# Mutating a minibinder against a toprim domain-containing protein

The target was a toprim domain-containing protein from the Terrabacteria group, and the sequence used may represent a single domain of it.

Target sequence: SDKKVRRYSMPAQGFAVLGKLDEASRAFVVGGLADGSSVHQSTGECVIVVVGENNIPKIIAQLQAYHPAVEFISAPDNDEAGLHAAKGSGTRWVVPMQNGDDWNDVFCKFGPEQVHVQLNAIKGFVFNH

Starting minibinder, 86 residues: MKRITLEELERLFREHGIDPEAMRRFAEEARALGATHVVFPLPFGEDEAEVIFKLEDEDGNPILEIYVATARSTKEAAEAFLEALR

Here is the predicted structure of the unmutated complex.
Amino acid sequence: SDKKVRRYSMPAQGFAVLGKLDEASRAFVVGGLADGSSVHQSTGECVIVVVGENNIPKIIAQLQAYHPAVEFISAPDNDEAGLHAAKGSGTRWVVPMQNGDDWNDVFCKFGPEQVHVQLNAIKGFVFNH
Amino acid sequence: MKRITLEELERLFREHGIDPEAMRRFAEEARALGATHVVFPLPFGEDEAEVIFKLEDEDGNPILEIYVATARSTKEAAEAFLEALR
Repeated sequence: SDKKVRRYSMPAQGFAVLGKLDEASRAFVVGGLADGSSVHQSTGECVIVVVGENNIPKIIAQLQAYHPAVEFISAPDNDEAGLHAAKGSGTRWVVPMQNGDDWNDVFCKFGPEQVHVQLNAIKGFVFNH
Repeated sequence: MKRITLEELERLFREHGIDPEAMRRFAEEARALGATHVVFPLPFGEDEAEVIFKLEDEDGNPILEIYVATARSTKEAAEAFLEALR
């Protein structure tokens, strides 16, 4: 019907919180609810699920302003769009090891221990001021 | 910060040209997966408003409470967001 009527703007800026952000030292930022559930179940860490991977950089910038003590780590899919979002966020980032995977793929293929292992391959650096 | 009904939420989304059913579905899916909150920024004149679904109480029981917070700055937005997460 009209699901193509949505605008680029505000609906793409929604996000969900898995866990307790006000108690977290860091949070992973992902683009899909299944990916978020896989990461949260595997690590117990706070996860932010963004509506639309291309909005990860904007949501991280907003959340950093609200939560300056929390490190946000971009954790999108390992594909062109995900890597673009991760590199554009200005934070450390990590993607699944295999090209084309999302974190739910890793969870389903290899289980939660492997999700945790692969999340440890965080790349980039944090600007400290 | 103001608690609102689902009917009021749907009207707000339509006034801003946003598909309220897509947003509601996202919130329900997030709740099913254990999310505690869902946030949707909305334009409000020169400011942004945030529609916040609070999906669990302090004991982890499912609830659905819907709030609108408006902010004129990043600091005010952060304060409204933290208030809504309580």

The site centered on a target strand running from F15 to L18, which paired through backbone hydrogen bonds with the binder's first strand. The binder's second helix lay against target P11, A16, L33, S37 and V51, while its third helix covered target F15, L21, Y66 and H67.

All structures and binding outcomes described here were computed, and none was measured. Each mutant was made from the best design up to that point, called the current lead, and compared with it.

## F26I

With F26I, the current lead was predicted to remain by far the better binder. In the binder's second helix, F26 had rested against target A16, L33 and V51, whereas the isoleucine mutant could not be placed reliably on the target. A shorter, branched side chain probably could not fill this hydrophobic patch as the aromatic ring had.

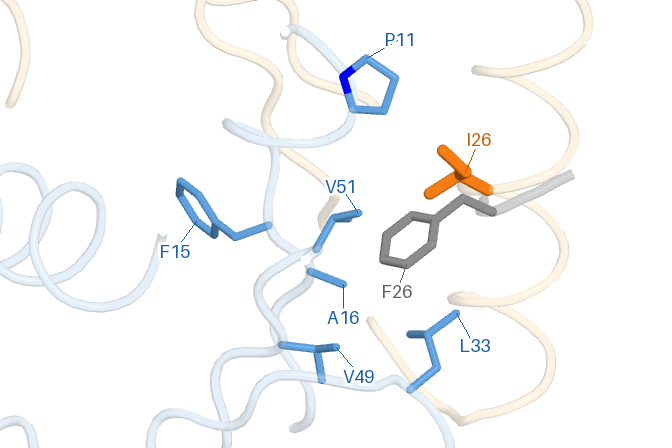
Binder F26I, with the old side chain in gray, the new one in orange, and target P11, F15, A16, L33, V49 and V51 in blue. In every panel, a dashed line is a polar contact in that particular model; only those that persist from model to model count as bonds in the text.

## I4L

Predicted binding strength for I4L was far lower than for the current lead. Binder I4 sat in a loop with no lasting target contact, yet leucine left the binding arrangement uncertain. The contacts did not explain why so conservative a change cost so much.

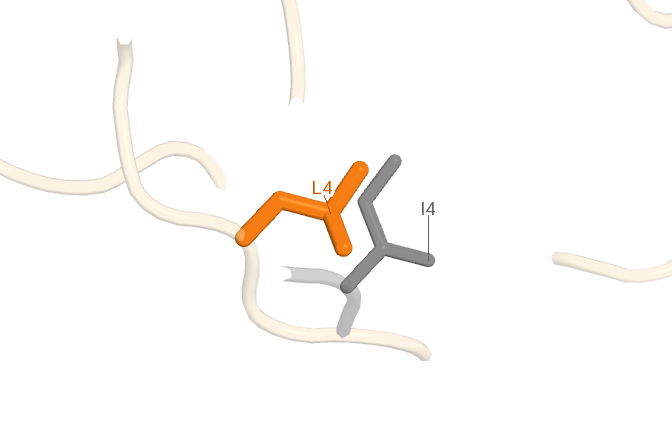
Binder I4L, with the mutant laid onto the earlier design's pose and no target residue close enough to draw.

## L33A

What L33A did to modelled binding was improve it, and this mutant became the current lead. The binder's leucine, in the second helix, had touched target L33 and S37, while alanine kept only the contact with target L33. Alanine favors helices and apparently supplied enough nonpolar surface here, although the contacts alone did not establish why it did better.

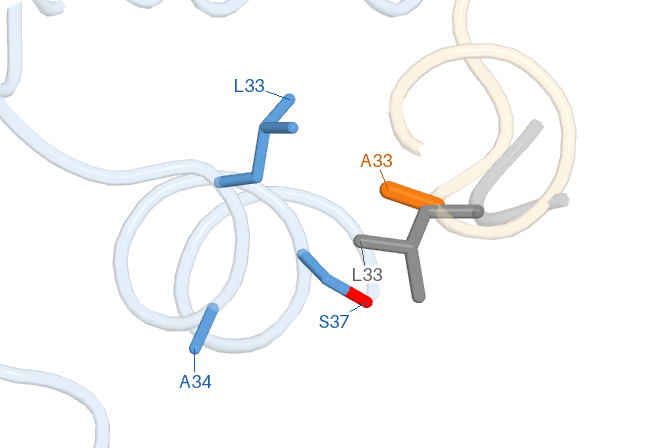
Binder L33A beside target L33, A34 and S37.

## A35W

After A35W, the binder was expected to bind far more loosely. Binder A35, in the loop just before the first strand, had nestled against target L18. With tryptophan, no dependable model of the complex emerged. The bulky indole may have crowded the spot where the two chains came together to pair their strands.

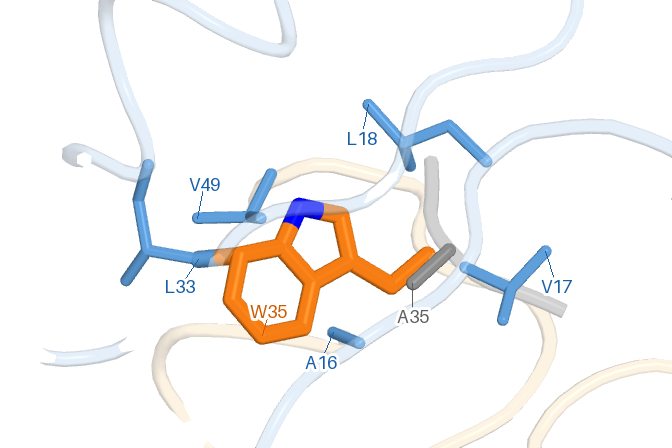
Binder A35W among target A16, V17, L18, L33 and V49.

## D19Y

With D19Y, predicted affinity fell sharply. Binder D19 was a loop residue without a consistent partner on the target, and the tyrosine mutant had no well-defined bound position. No lost aspartate contact accounted for this, though the loop may have needed a negative charge or been unable to accommodate a ring.

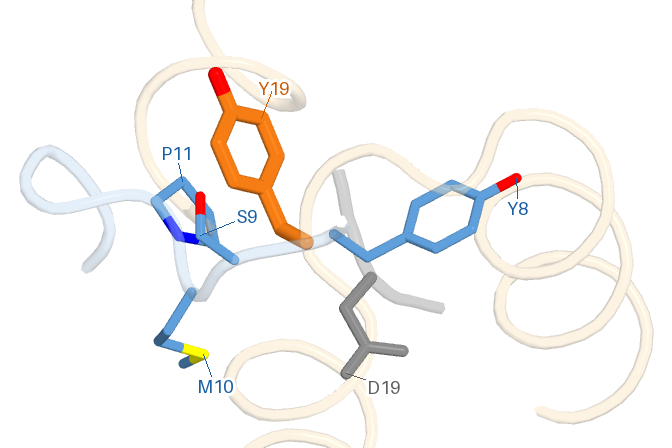
Binder D19Y, with the mutant laid onto the earlier design's pose, near target Y8, S9, M10 and P11.

## E46D

E46D appeared inconsequential for predicted binding and was not kept. Neither glutamate nor aspartate in this binder loop engaged the target consistently. Shortening the side chain while preserving its charge presumably changed little at the interface.

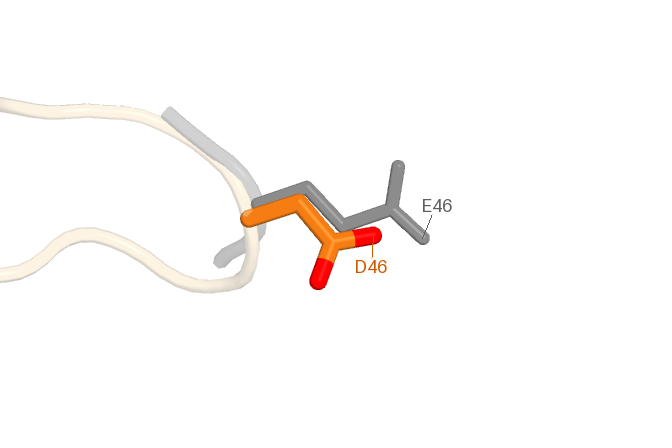
Binder E46D, with no target residue near enough to show.

## E29I

With E29I in place, the mutant was predicted to fall far behind the current lead. Binder E29, in the second helix, had only grazed target L33, and the mutant could not be positioned with confidence. So faint a contact did not explain the loss. One possibility was that isoleucine, which branches close to the backbone, suited the helix less well than glutamate.

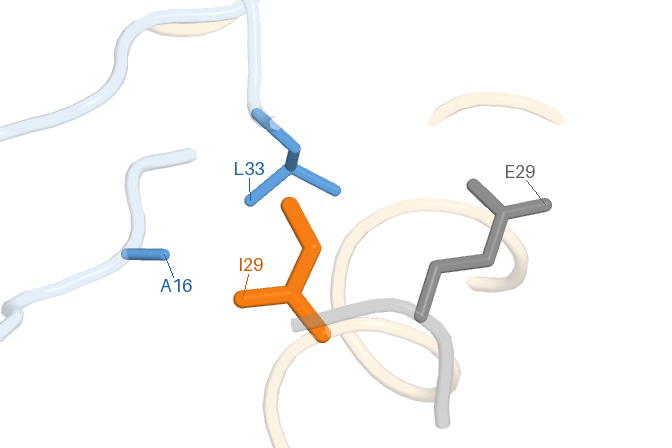
Binder E29I, with the mutant laid onto the earlier design's pose, near target A16 and L33.

## H37W

Computed binding strength for H37W was much lower than for the current lead. Like histidine, tryptophan in the binder's first strand lay against target V17 and kept the backbone hydrogen bonding to it. The differences appeared elsewhere: binder E50 lost its hydrogen bond to target Y66, binder A77 left that same tyrosine, and binder F81 left target H67. Binder L82 gained contact with target Y66. The larger ring may have fitted poorly beside the paired strands and shifted the surrounding packing.

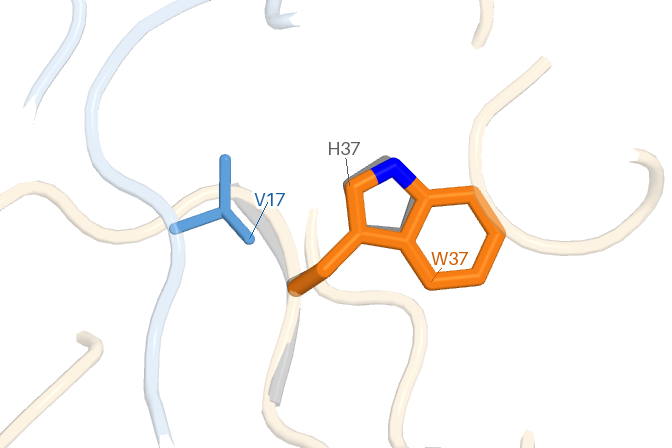
Binder H37W next to target V17.

## E50F

The predicted effect of E50F was a large improvement in binding, and it joined L33A in the current lead. In the binder's second strand, E50 had formed a hydrogen bond with target Y66, whereas phenylalanine only brushed that ring. Elsewhere, binder F26 gained contact with target F15, and binder A30 with target L33. Binder A35 parted from target L18, and binder F81 from target H67.

The light touch of F50 seemed too little to explain the gain. Removing a charge near a largely nonpolar surface may have lowered the cost of shedding water, or the ring may have helped the binder's helices settle against the target.

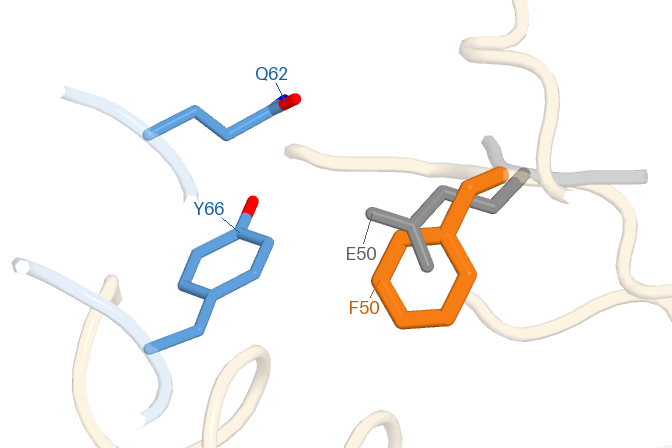
Binder E50F near target Q62 and Y66.

## A33L

After A33L, which restored the starting residue in the second helix, the binder was expected to bind as before, so alanine stayed. Both side chains touched target L33, and leucine did not recover its earlier contact with target S37. Alanine's advantage therefore seemed to depend on the rest of the sequence, since it was no longer evident with F50 in the binder.

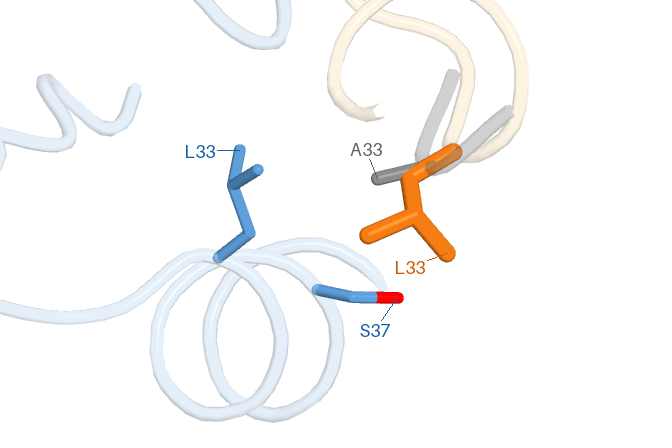
Binder A33L beside target L33 and S37.

## E58I

With E58I, computed affinity dropped steeply. Binder E58, in a loop, had made glancing contact with target K20, which isoleucine did not maintain. Binder T36 also lost its hydrogen bond to the backbone of target G19, and binder T74 came away from target Y66. New contacts of binder A35 with target L18 and binder F50 with target Y66 evidently did not compensate. Attraction between the glutamate and the lysine may have helped align this end of the interface.

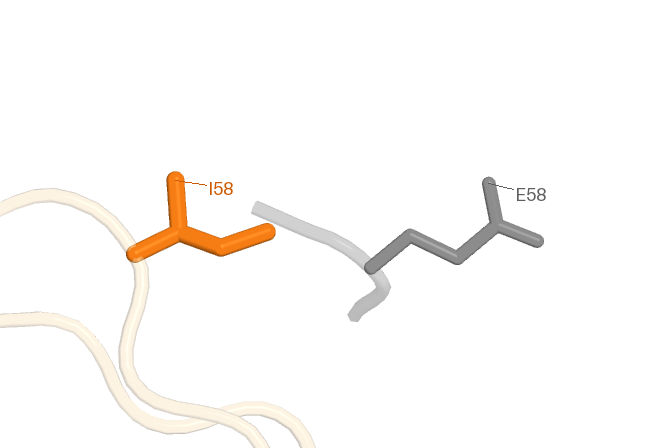
Binder E58I, with the old binder laid onto the new pose and no target residue close enough to draw.

## R86K

R86K appeared to make no real difference to modelled binding, and arginine was retained. At the binder's C-terminus, either residue only skimmed target D22. The exchange preserved the positive charge, and the accompanying loss of contact between binder A30 and target L33 carried no evident cost.

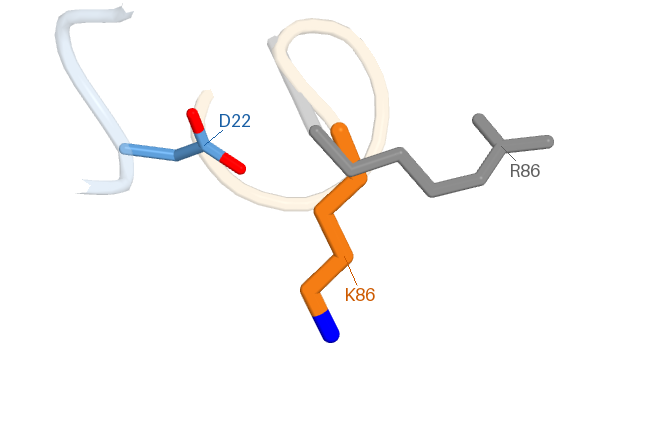
Binder R86K near target D22.

## F13P

With F13P, the mutant was predicted to match the current lead, which stayed unchanged. Binder F13, in the first helix, had leaned on target M10, while proline found no regular partner. Binder A35 regained target L18 as binder A30 lost target L33. Proline usually disrupts helices, so the tolerance suggested that this part of the binder contributed little to the modelled interaction.

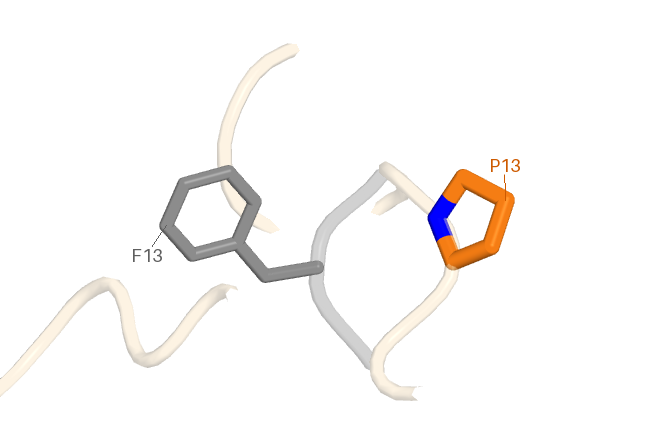
Binder F13P, with the old binder laid onto the new pose and no target residue near enough to show.

## H37Y

Predicted binding strength for H37Y was far below that of the current lead. Tyrosine preserved both the backbone hydrogen bonding and the packing between this first-strand position and target V17, so the contacts offered no explanation. Together with H37W, the result suggested a preference for histidine's smaller size or particular polarity.

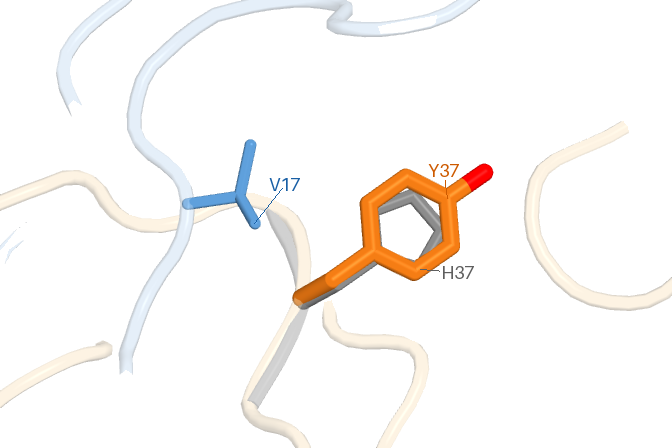
Binder H37Y next to target V17.

## D19E

What D19E did to computed binding was essentially nothing, and it was not carried forward. Neither acidic residue in this binder loop held a stable contact with the target. Set beside D19Y, this was consistent with a position that accepted a slightly longer acid more readily than a large, neutral ring.

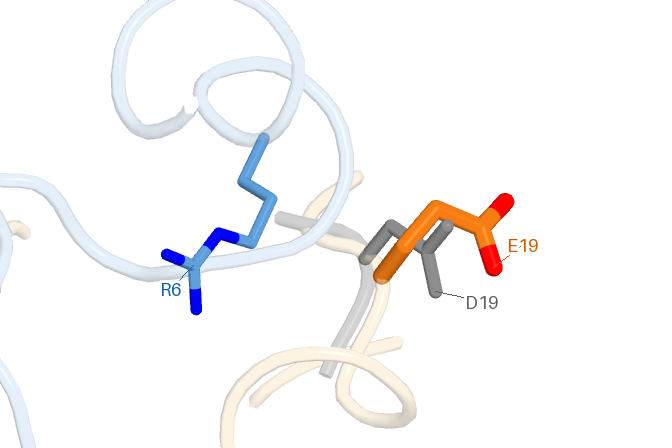
Binder D19E near target R6.

## L85R

After L85R, the binder was predicted to bind more loosely. Binder L85, in the third helix, had sat against target L21. Arginine kept that contact and added a salt bridge to target D22. Meanwhile, binder T74 reached target A65, and binder F81 exchanged target L63 for H67. An exposed salt bridge often yields little because water competes for both charges, and here it probably failed to make up for leucine's better hydrophobic fit.

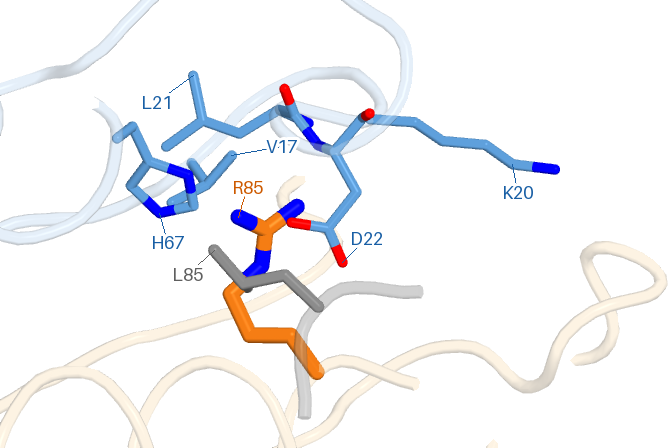
Binder L85R among target V17, K20, L21, D22 and H67.

## R86H

With R86H, predicted affinity stayed about level, and the current lead was kept. Histidine at the binder's last position made only marginal contact with target D22, as arginine had. Because histidine is mostly uncharged at neutral pH, a full positive charge seemed unnecessary here.

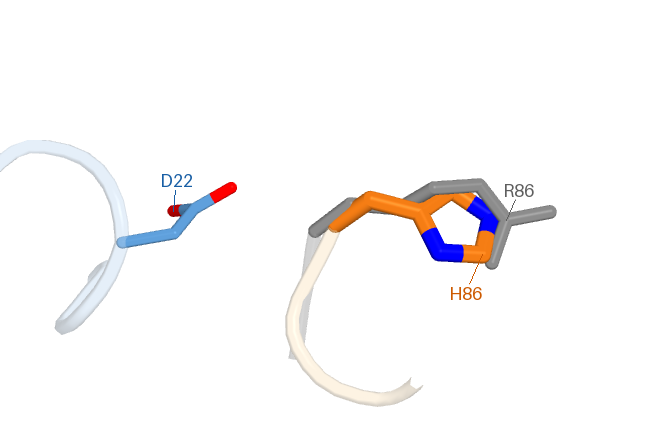
Binder R86H near target D22.

## The final design: L33A and E50F

The best design overall carried L33A and E50F. It was predicted to bind far better than the starting minibinder, and its interface was modelled with confidence.

Final sequence: MKRITLEELERLFREHGIDPEAMRRFAEEARAAGATHVVFPLPFGEDEAFVIFKLEDEDGNPILEIYVATARSTKEAAEAFLEALR

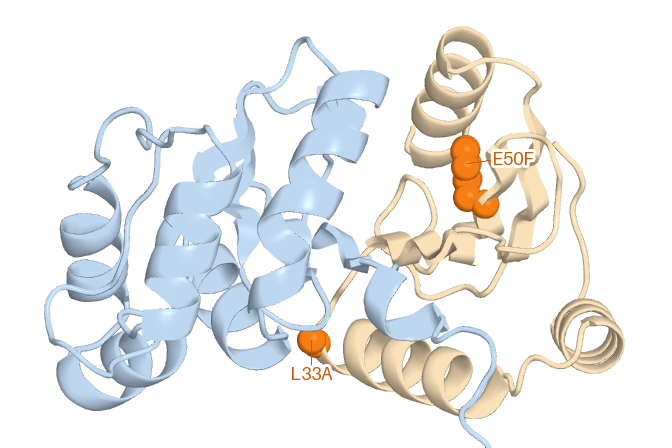
The whole final complex, with the target in pale blue, the binder in pale orange, and the side chains that differ from the start as orange spheres.

## What this target wanted from a binder

The predictions favored a paired strand flanked by hydrophobic packing. Binder T36, H37 and V39 supplied backbone hydrogen bonds to target V17 and F15. On one side, binder F26 covered target F15, A16, L33 and V51, where its aromatic ring was strongly preferred to isoleucine. On the other, binder F81 lay against target F15, L21, L63 and Y66, while the small binder residues T74, A77 and A78 gathered around target Y66 and binder E48 formed a hydrogen bond with it. These partners of the tyrosine were not themselves mutated, so their ideal side chains remained untested.

Elsewhere in the binder, the models favored phenylalanine over glutamate at position 50 and leucine over arginine at 85, even though the charged residues offered a hydrogen bond or a salt bridge. Alanine sufficed at 33, with leucine equally acceptable once F50 was present. The changes tried at 13, 46 and 86 made little difference.

The predictions argued against larger aromatic rings at binder positions 35 and 37, against the hydrophobic replacements tried for the acids at 19, 29 and 58, and against leucine at 4. Several of these residues had little or no contact with the target, so a position away from the main interface was not necessarily safe to change.